The binding site on this DUF5666 domain-containing protein, from an Armatimonadota bacterium, posed a problem of mixed chemistry. Its strands displayed aromatic and aliphatic side chains among threonines and long, charged arginines. A binder had to cover the nonpolar patches without stranding polar groups away from water or a partner.

The target sequence: MLRKWLWLGVLAVATSAFAQTYTVQGSAGWGTAVNENGKPGFFRYEVKKIINNDTQKVALQGFFHFTAVNREERTEATVSLVKLTAYGQRITENEKVAEFKGLAVLSVVSPRGGKRVRGEVTVVVKDNRAPNVQEGAPDEILVRFVAGDSTKPFVFKGKVVRGDIVIFERHFPR

The starting binder, a 66-residue miniprotein with two main helices: MTLEELVEIGEAFWRVAFVPMMRLDYEAPKGSPEAERIRRAIEELMDRFDAWYNPLFEELEERELQ

Predicted starting complex, target first:
Amino acid sequence: MLRKWLWLGVLAVATSAFAQTYTVQGSAGWGTAVNENGKPGFFRYEVKKIINNDTQKVALQGFFHFTAVNREERTEATVSLVKLTAYGQRITENEKVAEFKGLAVLSVVSPRGGKRVRGEVTVVVKDNRAPNVQEGAPDEILVRFVAGDSTKPFVFKGKVVRGDIVIFERHFPR
Amino acid sequence: MTLEELVEIGEAFWRVAFVPMMRLDYEAPKGSPEAERIRRAIEELMDRFDAWYNPLFEELEERELQ
Repeated sequence: MLRKWLWLGVLAVATSAFAQTYTVQGSAGWGTAVNENGKPGFFRYEVKKIINNDTQKVALQGFFHFTAVNREERTEATVSLVKLTAYGQRITENEKVAEFKGLAVLSVVSPRGGKRVRGEVTVVVKDNRAPNVQEGAPDEILVRFVAGDSTKPFVFKGKVVRGDIVIFERHFPR
Repeated sequence: MTLEELVEIGEAFWRVAFVPMMRLDYEAPKGSPEAERIRRAIEELMDRFDAWYNPLFEELEERELQ
């Protein structure tokens, strides 16, 4: 079930541009995903691409926060989007998938101290609300962060066990 | 304030408030009244945070395009 505040964000964009027509493509969600090793990752984001259909001007907006927790290693890795640089989605009868990219920061906290590094994040999300998707199929999230001269890329791939991911397209005004 | 500074503020709230509550929600007994209370509290906190954070974030993004 979609969260009310997610829809309020989309509606606010619609009311600001009555003189022109717009297409808004976006994705939003919050929840907990679990990777193949049983480790949790927590996420919250709302990202969108706003297309002025009359001028073809494109605006990218949003935020993204993700934290992976490894209890055994006592580490916490947080990826935060600074600037959205790309957004795309595919909505078909069989799938809803979105991919977005941007400048981001990775912050790692461990018993050995903290570390903060800039880089680029790529996020791929899958929404299980496609018409032909099997009932009960989990939403999915992939987070990949790469710093410039990083010793190791950060990757988390998991299935959502609590919460929701929504991928949407809206047309304004209509 | 810069967009990067606002991201740092958002990251701090995420790490200090949201993540601990989401860990409690994840670890709570399935279907318990405790789990339901935690989940509602997370939703309320997120709604309040978004009400000021999202418009400010959009304003700073627009400023950087100029």

All structures and binding outcomes here came from computed models of the interface, and none from experiment. Each step altered the template, meaning the best design up to that point, and was compared with it. Changed residues always belonged to the binder.

## Step 1: positions 4, 19 and 26

Glutamine in place of Glu4, methionine in place of Val19 and leucine in place of Tyr26 were predicted to destabilize the complex severely. No reliable pose emerged. In the template, these first-helix residues had spanned the site: Glu4 paired with target Arg118, Val19 touched target Phe42 and Thr67, and Tyr26 covered target Thr32, Val34, Pro40, Phe42 and Val161. Losing either the charge or the broad ring could have mattered.

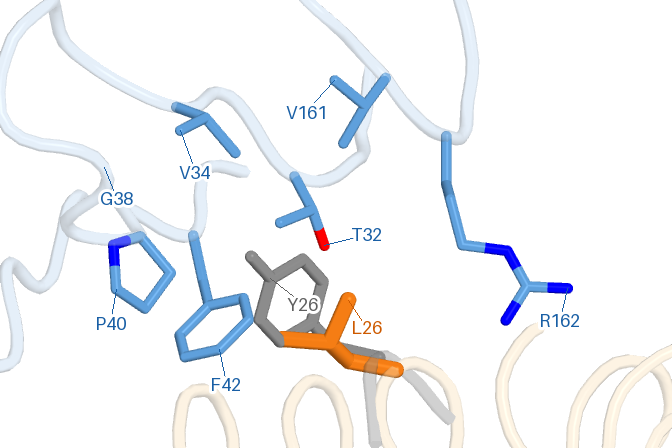
Leucine in place of Tyr26, overlaid on the earlier pose near target Val34, Pro40 and Phe42, with the old side chain gray, the new one orange and target residues blue. In every panel, a dashed line is a polar contact in that particular model; the text counts only contacts that most of the models share.

## Step 2: position 35

With threonine in place of Ala35, the design scored about level with the template, which was kept. This second-helix alanine had only grazed target Arg162, and threonine found no lasting partner. The position apparently contributed little to the interface.

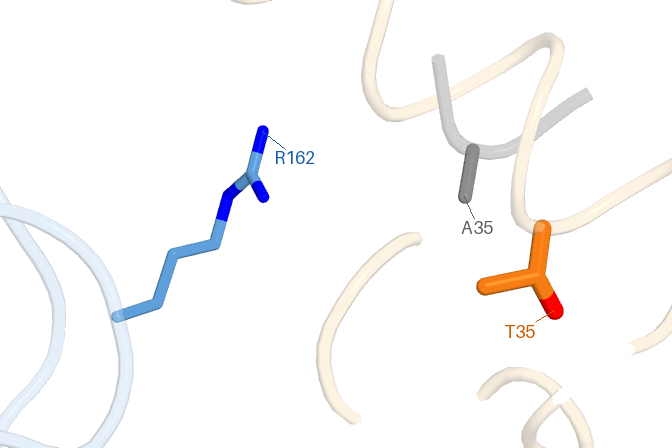
Threonine in place of Ala35, shown with target Arg162.

## Step 3: positions 26, 27 and 35

Glutamate in place of Tyr26, arginine in place of Glu27 and arginine in place of Ala35 made the modelled interaction far weaker. The binder could not be placed with confidence. Glutamate would have brought a charge to the largely nonpolar patch under Tyr26, while the new arginines took positions bordering target Arg71 and Arg162. Poor solvation and repulsion were both plausible causes.

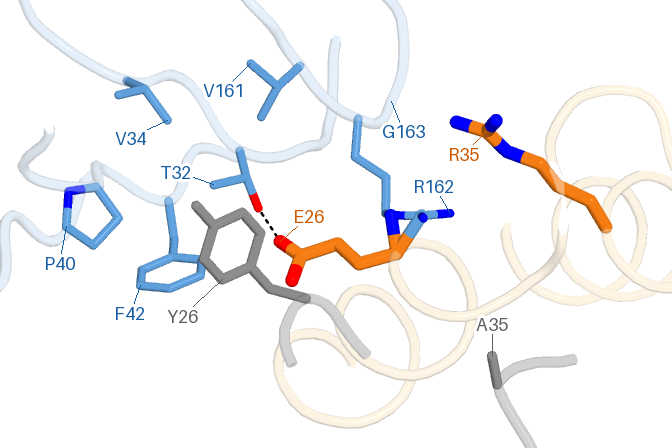
Glutamate in place of Tyr26 and arginine in place of Ala35, with target Val34, Pro40, Phe42 and Arg162.

## Step 4: positions 11, 23 and 58

The modelled interface deteriorated sharply with serine in place of Glu11, phenylalanine in place of Arg23 and serine in place of Glu58. No dependable pose remained. Glu11 had hydrogen-bonded to target Ser107 and paired with target Arg116, and Glu58 had paired with target Lys48. Short, neutral serines could replace neither salt bridge, though the change at Arg23, which had rested on target Phe42 and Val69, may have contributed too.

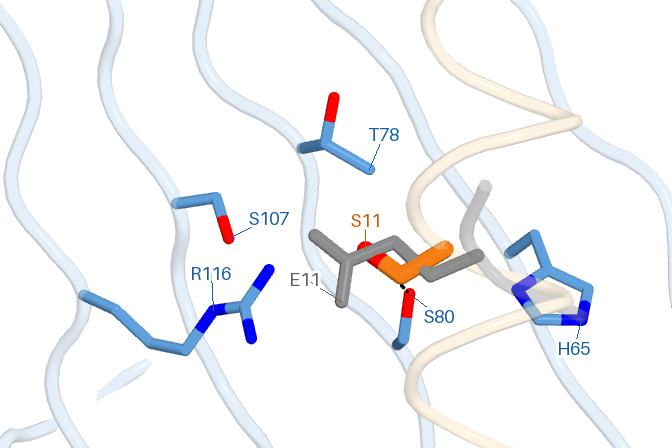
Serine in place of Glu11, with target Thr78, Ser80, Ser107 and Arg116.

## Step 5: position 43

Arginine in place of Glu43 was predicted to be highly damaging by itself. The model no longer settled on a convincing complex. From the second helix, Glu43 had packed against target Trp30 and formed a salt bridge with target Arg3. Reversing its charge probably turned that attraction into repulsion.

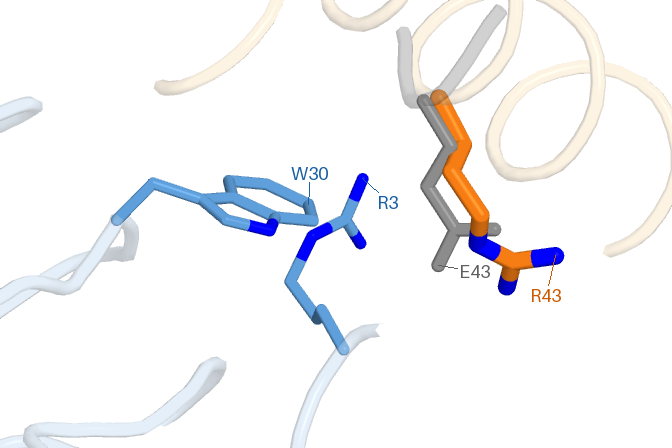
Arginine in place of Glu43, overlaid on the earlier pose beside target Arg3 and Trp30.

## Step 6: positions 25, 26 and 53

A variant with histidine in place of Asp25, arginine in place of Tyr26 and isoleucine in place of Tyr53 scored far below the template. Its position on the target was unresolved. The changes removed the carboxylate that had paired with target Arg162, put a flexible cation where a ring had packed, and altered a marginal contact with target Phe63 and His65. Their effects could not be separated.

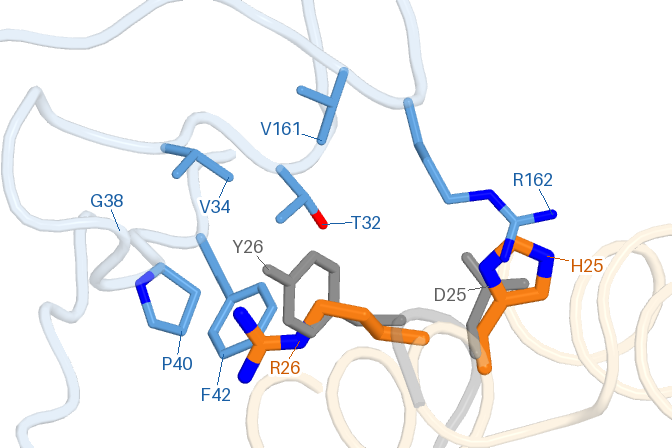
Arginine in place of Tyr26 and histidine in place of Asp25, overlaid on the earlier pose near target Pro40, Phe42 and Arg162.

## Step 7: positions 19, 26 and 47

Isoleucine in place of both Val19 and Tyr26, with leucine in place of Asp47, was predicted to destabilize the complex greatly. No trustworthy pose was found. Asp47 had only skimmed target Arg3 and Trp5, which made the other changes likelier suspects. Isoleucine was nonpolar, but its branched shape may have fitted poorly where the flat tyrosine or smaller valine had sat.

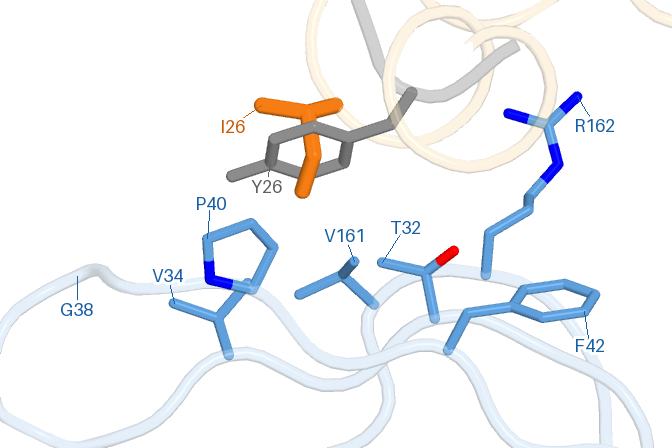
Isoleucine in place of Tyr26, with target Thr32, Val34, Pro40 and Phe42.

## Step 8: position 47

Tryptophan in place of Asp47 was predicted to be tolerated, leaving the outcome essentially unchanged and the template as it was. The indole packed against target Lys4 and Trp5, where aspartate had made only glancing contact. Extra packing at this edge of the site brought no evident gain.

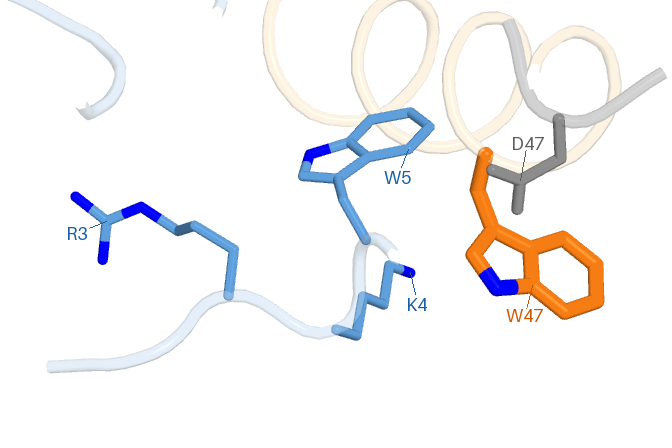
Tryptophan in place of Asp47, beside target Arg3, Lys4 and Trp5.

## Step 9: position 8

The modelled interaction got stronger with arginine in place of Glu8, and this variant became the template. The local contacts did not explain it, since a salt bridge with target Arg116 gave way to neighboring positive charges. Elsewhere, binder Tyr26 gained a hydrogen bond to the backbone of target Gly38, and binder Asn54 gained one to target Arg44, while binder Val7 and Glu11 lost some contacts. A small resettling of the binder may have outweighed the repulsion.

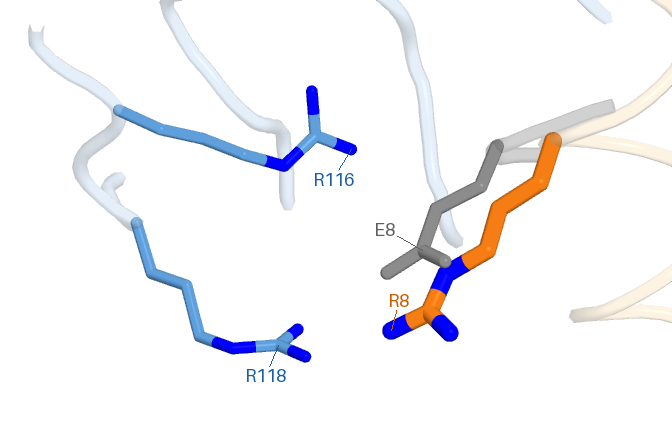
Arginine in place of Glu8, near target Arg116 and Arg118.

## Step 10: position 50

Methionine in place of Asp50 scored below the template and was not kept. It packed on target Phe63 but gave up the salt bridge with target Arg44, which also lost its hydrogen bond from binder Asn54. Nonpolar contact seemed a poor exchange for polar partners to this central arginine.

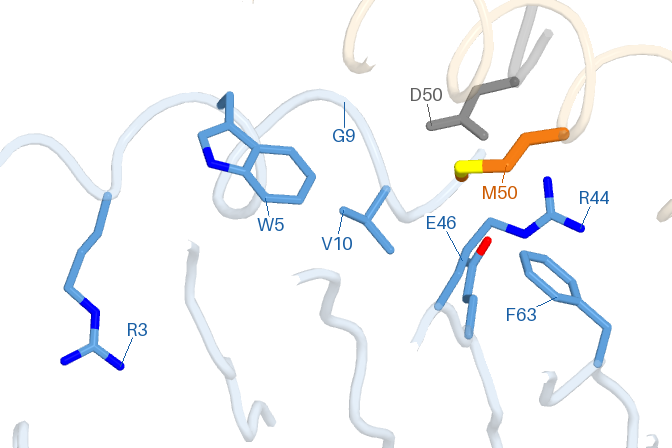
Methionine in place of Asp50, with target Arg44, Glu46 and Phe63.

## Step 11: positions 14, 49 and 51

Glycine in place of Trp14, glutamate in place of Phe49 and valine in place of Ala51 were together predicted to be severely damaging. No credible pose survived. Trp14 had lain across target Phe42, Phe43, Arg44, His65 and Thr67. Glycine would have emptied that space and could also have loosened the first helix. Phe49 had packed on target Arg44, whereas Ala51 had no regular target contact.

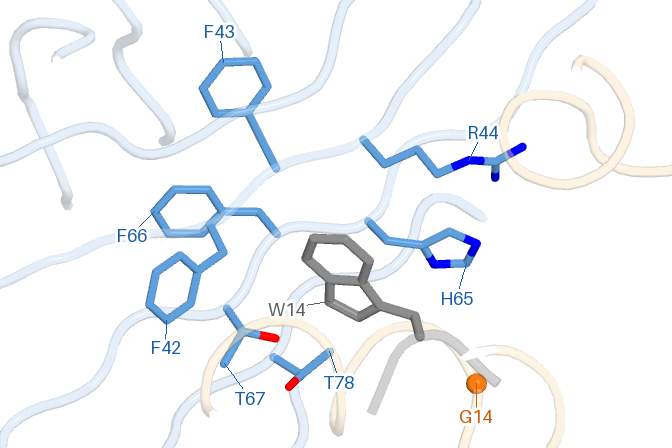
Glycine in place of Trp14, overlaid on the earlier pose near target Phe42, Arg44, His65 and Thr67.

## Step 12: position 14

With glutamine in place of Trp14, the modelled interface deteriorated, and the template stood. Glutamine kept the hydrogen bond to target Thr67 and added one to the backbone of target Phe42, but its packing shrank to target His65. This single change suggested that hydrogen bonds could not substitute for the indole's broad surface.

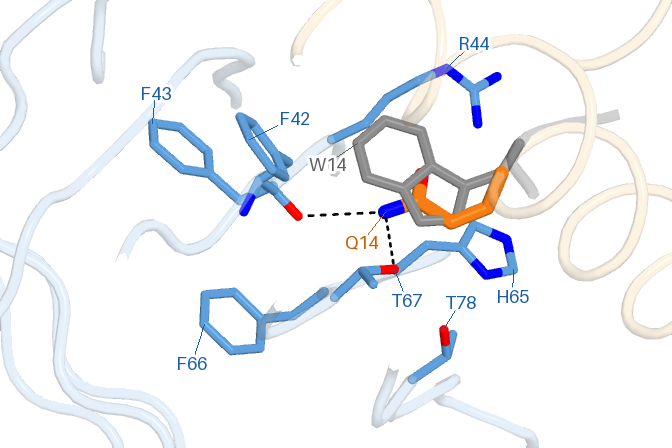
Glutamine in place of Trp14, with target Phe42, His65 and Thr67.

## Step 13: positions 26, 49 and 57

Tryptophan in place of Tyr26, glutamine in place of Phe49 and threonine in place of Phe57 weakened the modelled interaction. The pose shifted. Tryptophan still covered target Val34, Pro40 and Phe42 and reached target Thr32, though without the hydrogen bond to target Gly38. On the second helix, the new residues lost the phenylalanines' packing on target Arg44, Gly62 and Phe63. The cost may therefore have arisen on that helix.

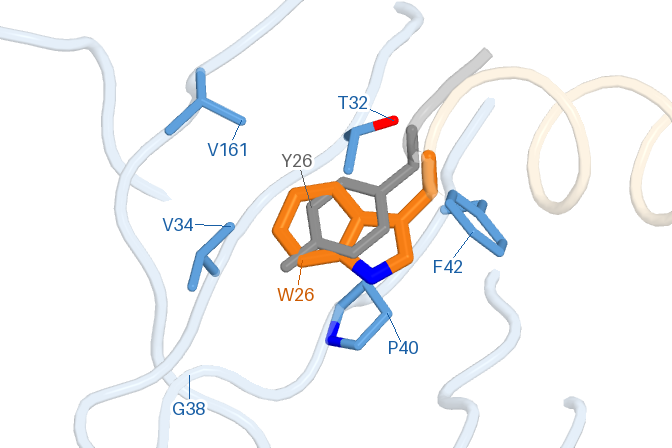
Tryptophan in place of Tyr26, with target Thr32, Val34, Gly38, Pro40 and Phe42.

## Step 14: position 23

Leucine in place of Arg23 scored far below the template. The binder's placement became uncertain. Arg23 had packed on target Phe42 and Val69, which might have seemed suitable neighbors for leucine, so the contacts did not explain so large a loss. Arginine's reach, or its ability to pack while keeping a charged tip in water, may have mattered.

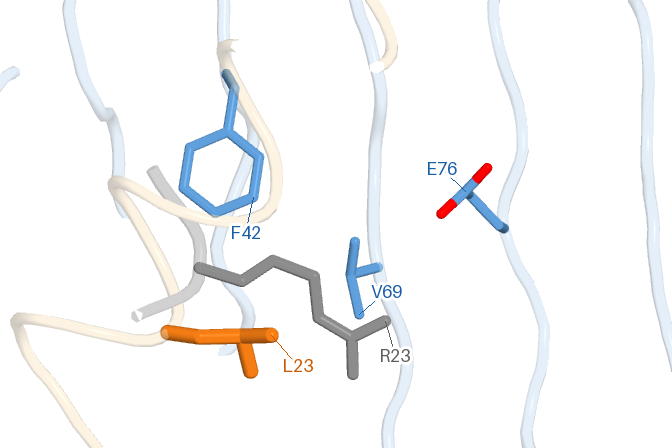
Leucine in place of Arg23, overlaid on the earlier pose near target Phe42, Val69 and Glu76.

## Step 15: position 28

Leucine in place of Ala28 was predicted to stabilize the complex and was carried forward with Arg8. This loop position had lacked a steady target contact, but now its backbone hydrogen-bonded to target Arg162, as did that of binder Asp25. Binder Trp14 also reached target Phe66, although some contacts elsewhere lapsed. Because the new bonds used the main chain, leucine probably acted by adjusting the loop.

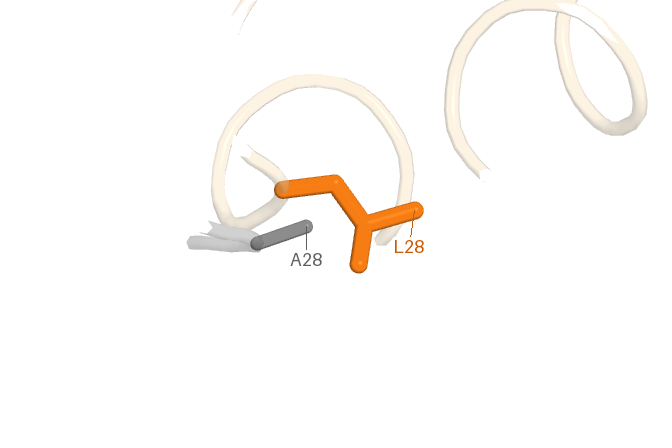
Leucine in place of Ala28, with no target residue close enough to be drawn.

## Step 16: position 26

Histidine in place of Tyr26 was predicted to be damaging, so the template was retained. Tyrosine had covered target Thr32, Val34, Pro40, Phe42 and Val161, with a backbone hydrogen bond to target Arg162. Histidine touched only target Thr32. As the sole isolated change at this position, it suggested that a smaller, more polar ring could not span the patch.

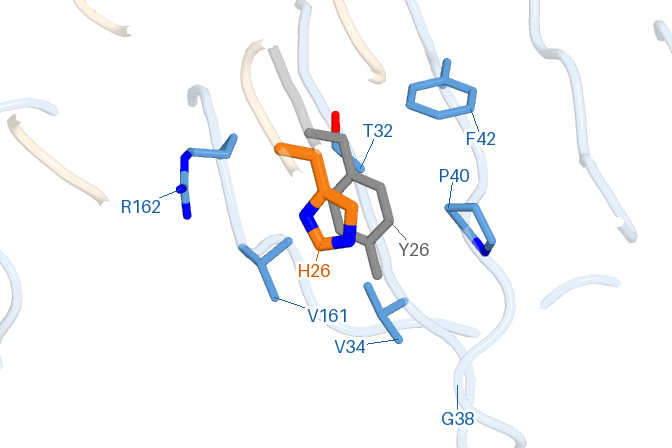
Histidine in place of Tyr26, with target Thr32, Val34, Pro40, Phe42 and Val161.

## Step 17: positions 25, 57 and 61

With tyrosine in place of Asp25, leucine in place of Phe57 and glutamine in place of Glu61, the modelled interface improved, and all three entered the template. Tyr25 traded polar bonds with target Arg162 for packing on that arginine and target Trp30. Leu57 touched target Phe63 as well as Gly62. Binder Gln61 preserved the glutamate's packing on target Gln61 and its hydrogen bond to the backbone of target Gly62. Wider nonpolar coverage was a plausible cause, but no single change could be credited.

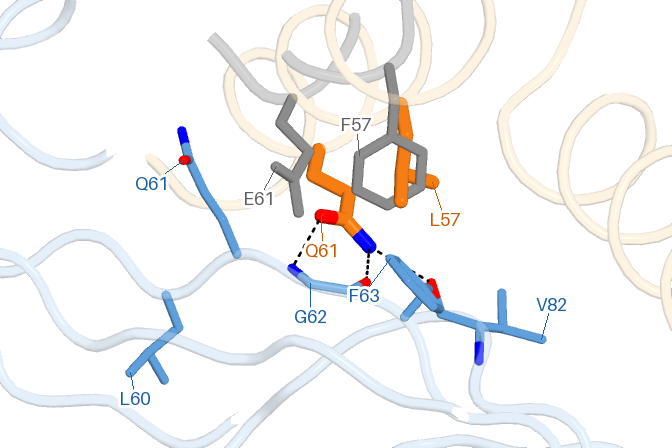
Glutamine in place of Glu61 and leucine in place of Phe57, with target Gln61, Gly62 and Phe63.

## Step 18: positions 26, 57 and 61

Arginine in place of Tyr26, phenylalanine in place of Leu57 and glutamate in place of Gln61 scored far below the template. No well-defined pose was obtained. The latter two changes restored residues that earlier templates had accommodated, so suspicion fell mainly on Arg26. It replaced the ring over target Val34, Pro40 and Val161 with a positive charge close to target Arg162.

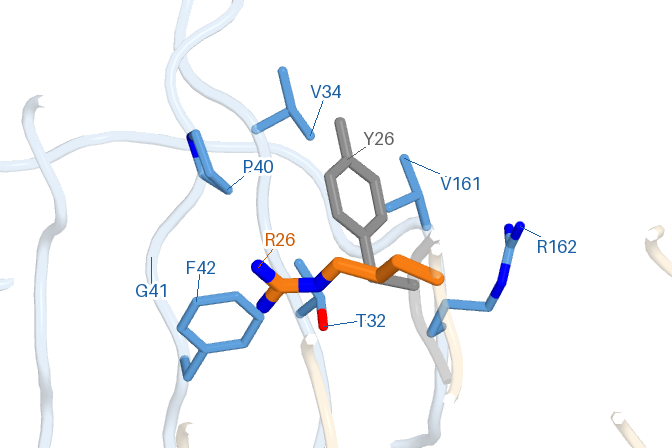
Arginine in place of Tyr26, overlaid on the earlier pose near target Val34, Pro40, Val161 and Arg162.

## Step 19: positions 11, 15 and 19

Leucine in place of Glu11, tyrosine in place of Arg15 and asparagine in place of Val19 were predicted to destabilize the complex strongly. The binder adopted a different pose. Glu11 and Arg15 had formed salt bridges with target Arg116 and Glu76, respectively, and Val19 had rested on target Thr67. Now Leu11 lay against target Phe43, His65 and Phe66, Tyr15 brushed target Thr32 and Phe42, and Asn19 met target Trp30. The lost charge pairs may have helped hold the helix in register.

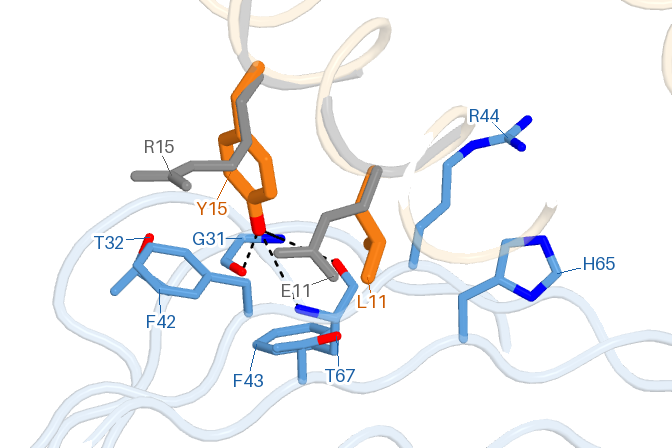
Leucine in place of Glu11 and tyrosine in place of Arg15, with the old binder overlaid on the new pose near target Phe42, Phe43 and His65.

## The resulting design

The best design came from step 17 and carried Arg8, Tyr25, Leu28, Leu57 and Gln61. It scored far above the starting binder, with a confidently predicted interface.

Its sequence: MTLEELVRIGEAFWRVAFVPMMRLYYELPKGSPEAERIRRAIEELMDRFDAWYNPLLEELQERELQ

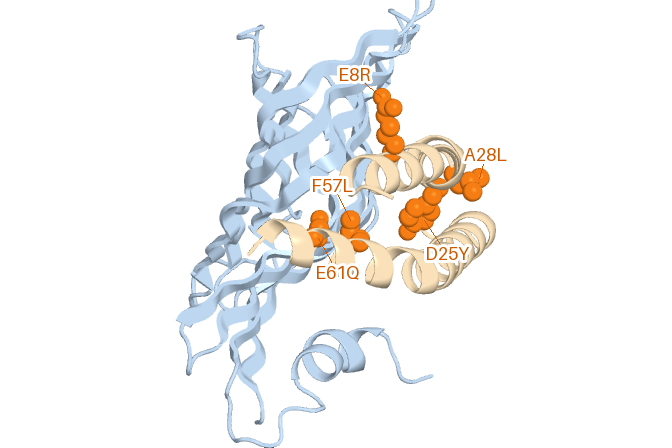
The whole final complex, with the target pale blue, the binder pale orange and side chains that differ from the start as orange spheres.

## What this target wanted from a binder

The predictions favored large aromatics at two places on the binder's first helix: Trp14 over the target surface around Phe42, His65 and Thr67, and Tyr26 over target Thr32, Val34, Pro40 and Val161. Target Trp30 was surrounded by binder Met22, Tyr25, Ile42 and Met46, although their individual contributions were not isolated.

Around this packing, single changes supported keeping the long, charged Arg23 and the acidic Glu43 and Asp50, the last paired with target Arg44. The binder's Glu4, Glu11, Arg15 and Glu58 also met opposite charges, but were changed only in combinations. The models preferred arginine to glutamate at position 8 and leucine to alanine at position 28, perhaps indirectly, and favored Tyr25, Leu57 and Gln61 as a set. Binder positions 35 and 47 were indifferent to the single changes tried.

The changes to avoid, by these predictions, were smaller, more polar residues at Trp14 or Tyr26, leucine at Arg23, charge reversal at Glu43, and exchanging the salt bridge of Asp50 for nonpolar contact.